Designing a nanobody against ribosomal protein S30

The target was 30S ribosomal protein S30 from an unclassified gammaproteobacterium, possibly just one domain of it.

Target sequence: MLIAIQSRGFSLTPALRAYVQNRLGFTLTRGADRVRRIDVRLSDVNGPRGGDDKRCLIVVKLQGLANVVIEDTQSDLYTAIDRAAARAGRTLKRRLTLLTTVRRSNSVPHVDQGAAGL

Starting nanobody, numbered sequentially along the chain: EVQLQASGGGLVQAGGSLRLSCAASRSLSSLPFVGWYRQAPGKQRELVASISFRGITGYPDSVKGRFAISRDNAENTVYLQMNSLKPEDTAVYYCNTFDFSGRQFWGQGTQVTVSS

The predicted pose of the binder on its target:
């Protein structure tokens, strides 16, 4: 799985790079064979507004499906990474589940409502 | 500089359990994460469990639900509890960490052999 990481406004330390790679490697394990590339952009938003100034943008490029795009902003960079990765994993799981459901609905489908997205 | 010492390997029958230990020479709270890797003969080393300094764990599907990683800060030790072991889990197991500058450190391996 190819993960490209960029930072703006601070140094991308090897420890931070390893953390991102570890979190994404496990969070996106479902459907990893359909993941062509993951782009991660980390930034320190230097504004006078609020205390949430660390941003994590994750773009998961999928084979045969629309990209998953997640953005999370927090006061702590590691929290932004954790939350963005978790949201990306839940979104990917939901899209793969929908793809499987569509492929099995060659018969008359039963509408399944109320399932929580993760 | 971080020194890691892995132990707890051995021979076990399929369906059995083992607990591996990785003792660190530095406080675990100062390490971004600790990971367990394994390498079978002729295969690439693969990550099988990790735990971050925030306590977040991760596992690949091949071991999820069977392996559990934990840490004991008082003992500066990370554990890998391996349950429902299969012959395909046979490998040399290594623990690994990074320091704050991103420098990687590996423990010596401990052999795990799972017989039918």
């Amino acid at each position: 799985m190819l993960i490209a990481i960029q930072s703006r406004g601070f140094s991308l330390t090897p420890a931070l790079r390893a953390y991102v790679q570890n979190r994404l490697g496990f969070t996106l394990t479902r459907g990893a064979d359909r993941v062509r590339r993951i782009d991660v952009r980390l930034s320190d938003v230097n504004g006078p507004r609020g205390g949430d100034d660390k941003r994590c943008l994750i773009v998961v490029k999928l084979q045969g499906l629309a990209n998953v795009v997640i953005e999370d902003t927090q006061s702590d960079l590691y929290t932004a990474i954790d939350r963005a990765a978790a949201r990306a994993g839940r979104t990917l799981k939901r899209r793969l589940t929908l793809l499987t459901t569509v492929r099995r609905s060659n018969s008359v489908p039963h509408v399944d409502q109320g399932a929580a997205g993760l | 500089e971080v020194q890691l010492q892995a132990s707890g390997g051995g021979l076990v029958q399929a369906g059995g359990s083992l607990r591996l230990s990785c003792a660190a020479s530095r406080s675990l709270s100062s390490l971004p994460f600790v990971g367990w890797y394994r390498q079978a003969p002729g295969k690439q080393r693969e990550l099988v469990a990790s735990i971050s300094f925030r306590g977040i764990t991760g596992y690949p599907d091949s071991v999820k639900g069977r392996f559990a990683i934990s840490r004991d800060n008082a003992e500066n030790t990370v554990y890998l509890q391996m349950n429902s072991l299969k012959p395909e889990d046979t490998a040399v197991y290594y623990c690994n960490t990074f320091d704050f500058s991103g420098r990687q450190f590996w423990g010596q391996g401990t052999q795990v052999t799972v017989s039918s």

The target's site was helical. It combined small residues (Pro14, Ala15, Ala18), aromatic rings (Tyr19, Phe26, Tyr78) and polar or charged groups (Asn22, Arg23, Thr29, Arg30, Thr79, Asp82). Every structure here, and every gain or loss in binding, was computed rather than measured. Changes always refer to the nanobody.

The first design introduced Pro32Leu + Arg54Lys + Ser101Lys, and the predicted complex was far tighter. The starting nanobody had no reliable placement on the target. Now Leu32 in CDR1 rested against the target's Ala15, Tyr19 and Tyr78, a natural setting for a greasy side chain. Lys54 in CDR2 formed a salt bridge with target Asp76 and a hydrogen bond to Thr79, while Lys101 in CDR3 only grazed the surface. All three were carried forward, their individual shares unknown.

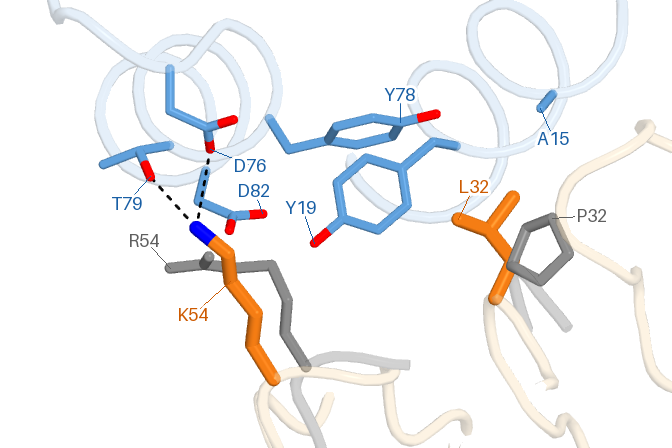
Arg54Lys and Pro32Leu near target Ala15, Tyr19, Asp76, Tyr78 and Thr79, with old side chains gray, new ones orange and target residues blue. Each close-up shows one of several predicted models, with close polar atoms joined by dashes; the text counts only contacts that most of the models share.

Versus the best design so far, Leu32Met + Phe53Arg + Phe98Tyr was predicted to bind far more weakly. The complex could no longer be modelled with confidence. Phe53 in CDR2 had lain against the target's Tyr19 and Tyr78, so swapping its ring for a charge was a plausible cause.

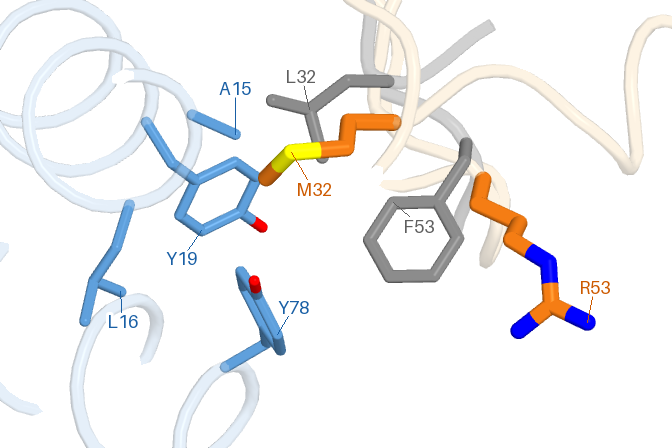
Leu32Met and Phe53Arg beside target Ala15, Tyr19 and Tyr78.

With Gly58Asp + Phe98Ser + Phe100Tyr, the complex was expected to be less stable. Asp58 in CDR2 gained a salt bridge to target Arg23 and contact with Phe26, but Ser98 in CDR3 gave up most of phenylalanine's contact with target Ala18. An exposed salt bridge may repay little, since water competes for both charges.

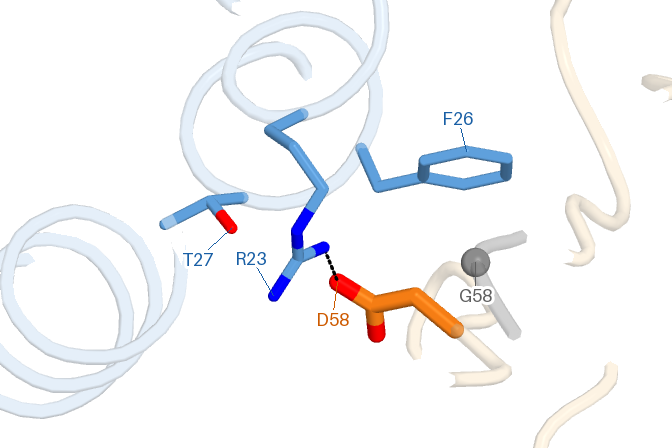
Gly58Asp beside target Arg23, Phe26 and Thr27.

The predicted binding of Ser50Gly + Gly58Leu + Asp99Glu fell far short of the best design so far. No dependable pose emerged. Glycine could not supply Ser50's side-chain hydrogen bond to target Asn22, which may have contributed.

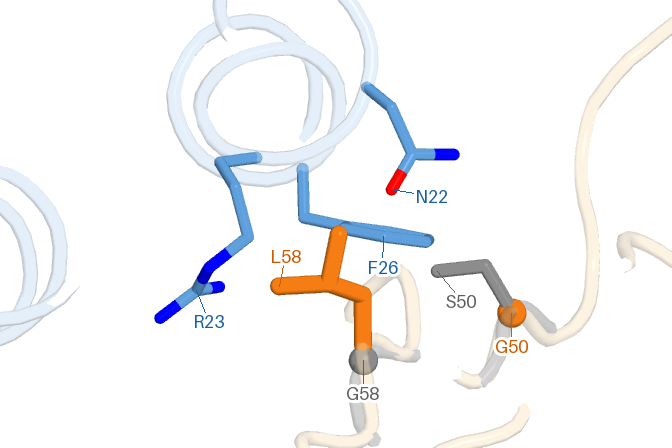
Gly58Leu and Ser50Gly, laid onto the earlier pose, near target Asn22, Arg23 and Phe26.

When Lys54Arg + Gly58Leu + Phe98Ile was introduced, the modelled complex was weaker. Arg54 paired with the target's Asp82 instead of Asp76, Leu58 met Arg23 and Phe26, and Ile98 maintained contact with Ala18. Elsewhere, the nanobody's Ile56 reached target Arg23, but its Phe33 lost Ala18, perhaps reflecting a less favorable fit.

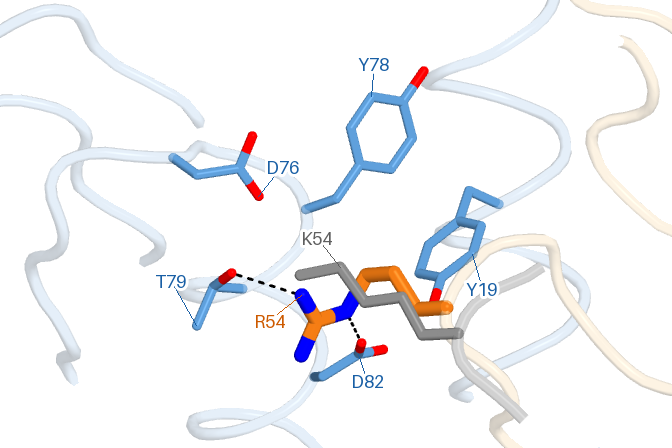
Lys54Arg among target Asp76, Tyr78, Thr79 and Asp82.

Phe33Tyr + Asp99Tyr + Phe100Tyr was probably a much weaker binder than the best design so far. Its placement became uncertain. Phe33 in CDR1 had nestled among the target's Ala18, Tyr19 and Asn22, where an added hydroxyl might not have fitted.

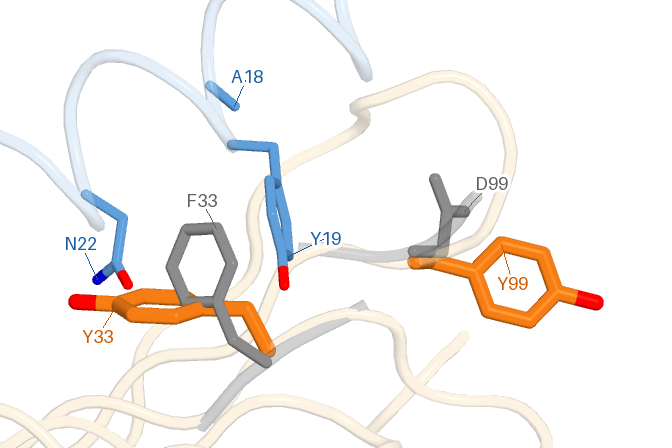
Phe33Tyr and Asp99Tyr, laid onto the earlier pose, near target Ala18, Tyr19 and Asn22.

Given Phe98Leu + Asp99Tyr + Gly102Phe, the complex was predicted to be far less stable. No convincing arrangement was found. These CDR3 positions had lain near the target's Pro14, Ala15 and Ala18, and two new rings may have crowded that edge or reshaped the loop.

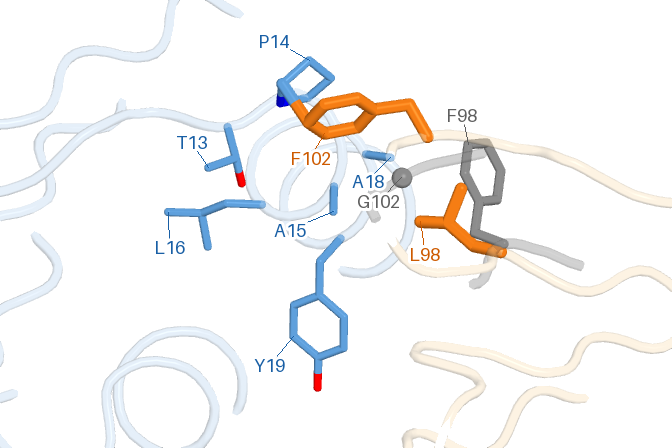
Gly102Phe and Phe98Leu near target Pro14, Ala15 and Ala18.

In predicted binding, Lys54Arg + Tyr59Phe + Phe98Val outperformed the best design so far, and all three changes were carried forward. Arg54 traded the salt bridge with target Asp76 for one with Asp82, kept the hydrogen bond to Thr79, and lay along Tyr78. Arginine's flat, charged tip suits such a mix of ring and acid. The nanobody's Ile56 shifted from target Asp82 to Arg23, while Phe59 and Val98 only brushed the target. Because Lys54Arg had also appeared in a design that fared worse, the gain belonged to the combination.

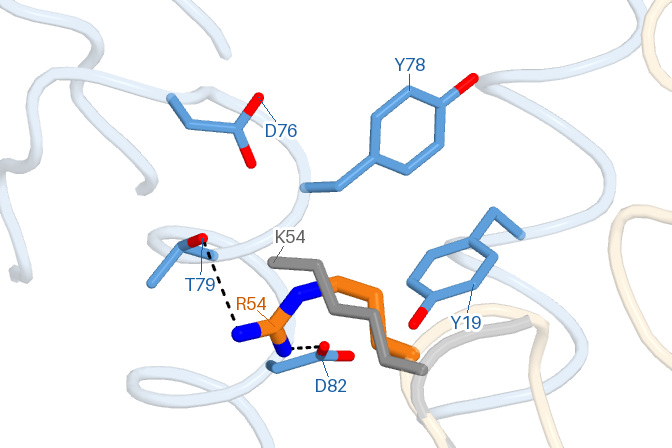
Lys54Arg with target Tyr19, Asp76, Tyr78, Thr79 and Asp82.

When Phe33Ile + Gly58Leu + Phe100Leu was introduced, the computed complex was far weaker. Ile33 lost the target's Ala18, and the nanobody's Leu32 lost Tyr78 and its Ser52 the hydrogen bond to Tyr19. Wider contact from Leu58 and new polar links to target Asp76 and Arg23 apparently could not offset a loosened core.

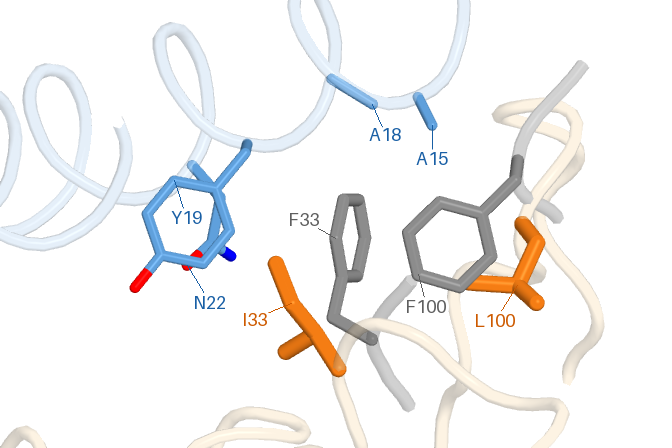
Phe33Ile and Phe100Leu near target Ala15, Ala18, Tyr19 and Asn22.

Against the best design so far, Arg54His + Phe59Ile + Phe100Ile was predicted to be much the weaker binder. His54 still touched the target's Tyr78 and Thr79, but a hydrogen bond to Asp82 replaced arginine's salt bridge, and the bond to Thr79 disappeared. The other two positions remained peripheral, suggesting that the shorter, mostly neutral histidine was costly.

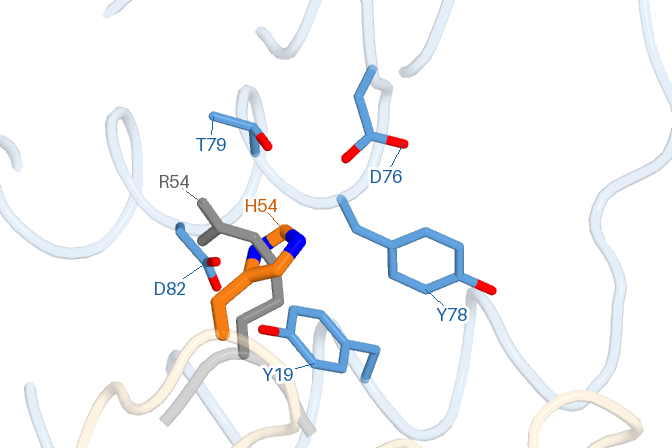
Arg54His among target Tyr78, Thr79 and Asp82.

With Phe33Tyr + Phe53Leu + Gly58Arg, the complex was expected to be much less stable. It had no trustworthy pose. Both phenylalanines that had met target Tyr19 were altered, and Arg58 may also have been repelled by target Arg23.

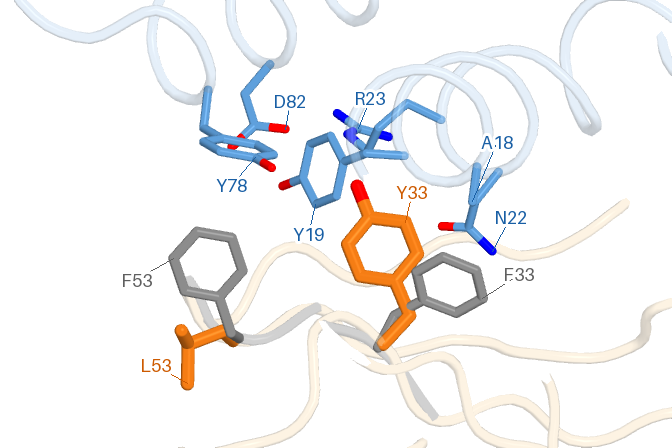
Phe33Tyr and Phe53Leu, laid onto the earlier pose, near target Ala18, Tyr19, Asn22 and Tyr78.

The modelled binding of Ser52Asn + Val98Ile + Gln104Glu lagged far behind the best design so far. Asn52 preserved serine's hydrogen bond to target Tyr19, Ile98 pressed closer to Ala18, and position 104 still made no lasting contact. However, the nanobody's Phe33 lost Tyr19 and its Arg54 lost Tyr78, so the larger side chains may have nudged their neighbors out of place.

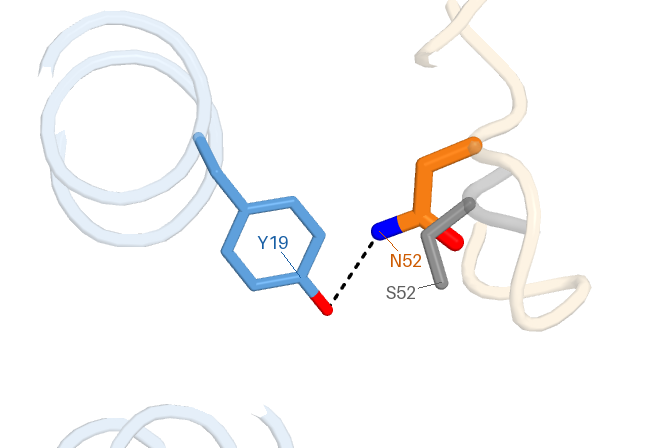
Ser52Asn beside target Tyr19.

When Leu32Ile + Phe33Met + Ser50Arg was introduced, the predicted complex was much weaker. Ile32 kept leucine's partners, but Met33 lost the target's Ala18. Arg50 hydrogen-bonded to target Asn22 and leaned on Phe26, yet brought its positive charge close to Arg23. Those costs seemingly outweighed relief of a similar repulsion between the nanobody's Lys64 and target Arg30.

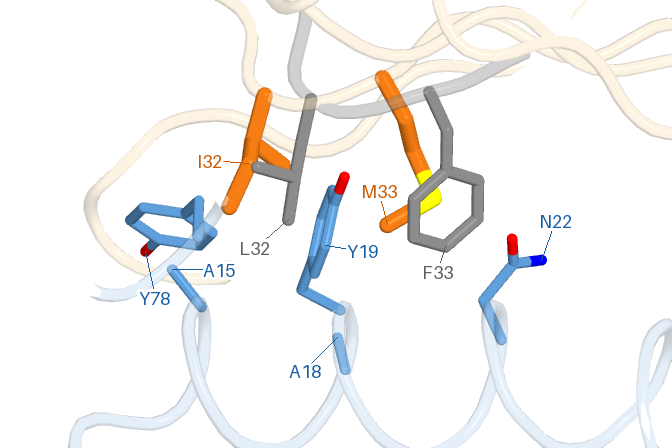
Leu32Ile and Phe33Met near target Ala15, Ala18, Tyr19, Asn22 and Tyr78.

Compared with the best design so far, Phe33Ile + Arg54Tyr + Phe100Ile probably bound far more weakly. Its position on the target was unresolved, perhaps because it lacked both the ring beside target Ala18 and the charge facing Asp82.

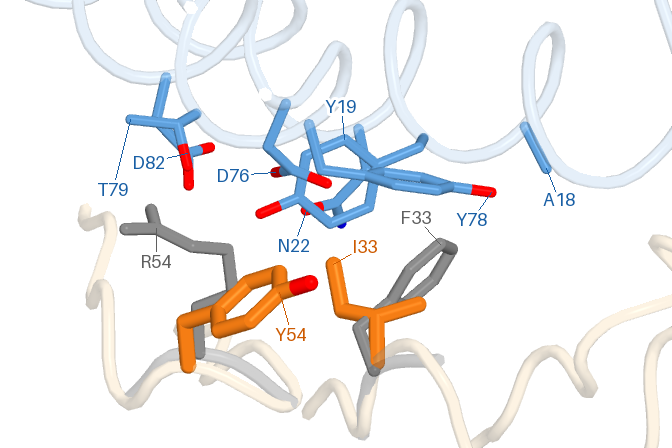
Arg54Tyr and Phe33Ile, laid onto the earlier pose, near target Ala18, Tyr19, Tyr78 and Asp82.

Given Phe33Pro + Phe53Tyr + Arg54Gly, the computed complex was far less stable. No reliable pose remained. Proline and glycine removed much of the surface that had met the target's two tyrosines, and may also have altered the loop backbones.

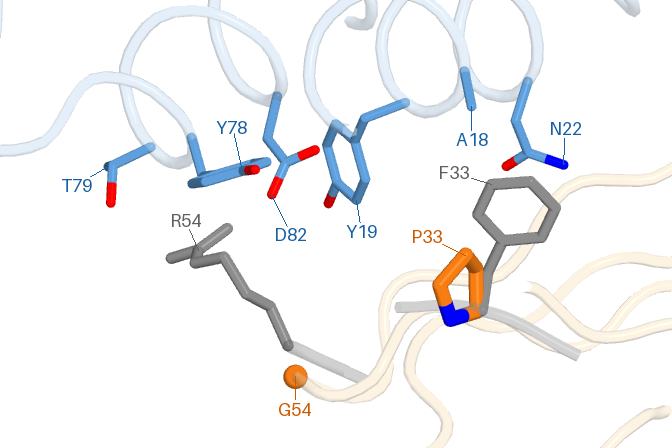
Phe33Pro and Arg54Gly, laid onto the earlier pose, near target Tyr19, Tyr78, Thr79 and Asp82.

In predicted binding, Leu32Tyr + Arg54Ala + Lys101Arg greatly underperformed the best design so far. It could not be placed confidently. Alanine could form no salt bridge with target Asp82, and tyrosine may have been too bulky for leucine's niche among Ala15, Tyr19 and Tyr78.

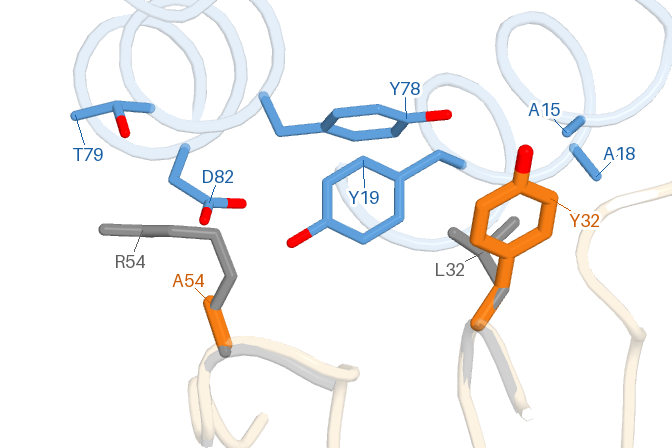
Leu32Tyr and Arg54Ala, laid onto the earlier pose, near target Ala15, Tyr19, Tyr78 and Asp82.

The best design overall carried Pro32Leu + Tyr59Phe + Phe98Val + Ser101Lys, with position 54 back at its original arginine. It was predicted to bind far better than the start, with a moderately confident interface.

Final sequence: EVQLQASGGGLVQAGGSLRLSCAASRSLSSLLFVGWYRQAPGKQRELVASISFRGITGFPDSVKGRFAISRDNAENTVYLQMNSLKPEDTAVYYCNTVDFKGRQFWGQGTQVTVSS

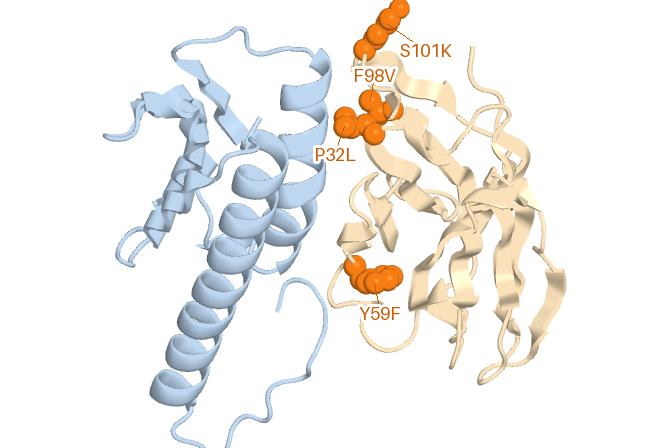
The final complex, target pale blue and nanobody pale orange, with side chains that differ from the start as orange spheres.

The predictions favored a hydrophobic core from CDR1 and CDR2 around the target's Tyr19 and Tyr78: leucine at nanobody position 32, phenylalanines at 33 and 53, and a small hydrogen-bonding serine at 52. Beside it, they favored a long, positive side chain at 54, with arginine reaching target Thr79 and Asp82. The nanobody's Ile56 covered target Arg23, its framework residues Leu47 and Pro60 met Phe26, and its Asp61 paired with Arg30, although Lys64 left a like charge nearby.

Since changes always came in groups, the cautions remain inferences. The predictions favored leaving that core intact, keeping the charge at 54 and glycine at 58, and avoiding new positive charge near target Arg23 or extra rings in CDR3. Added contacts at the rim did not make up for losses at the center.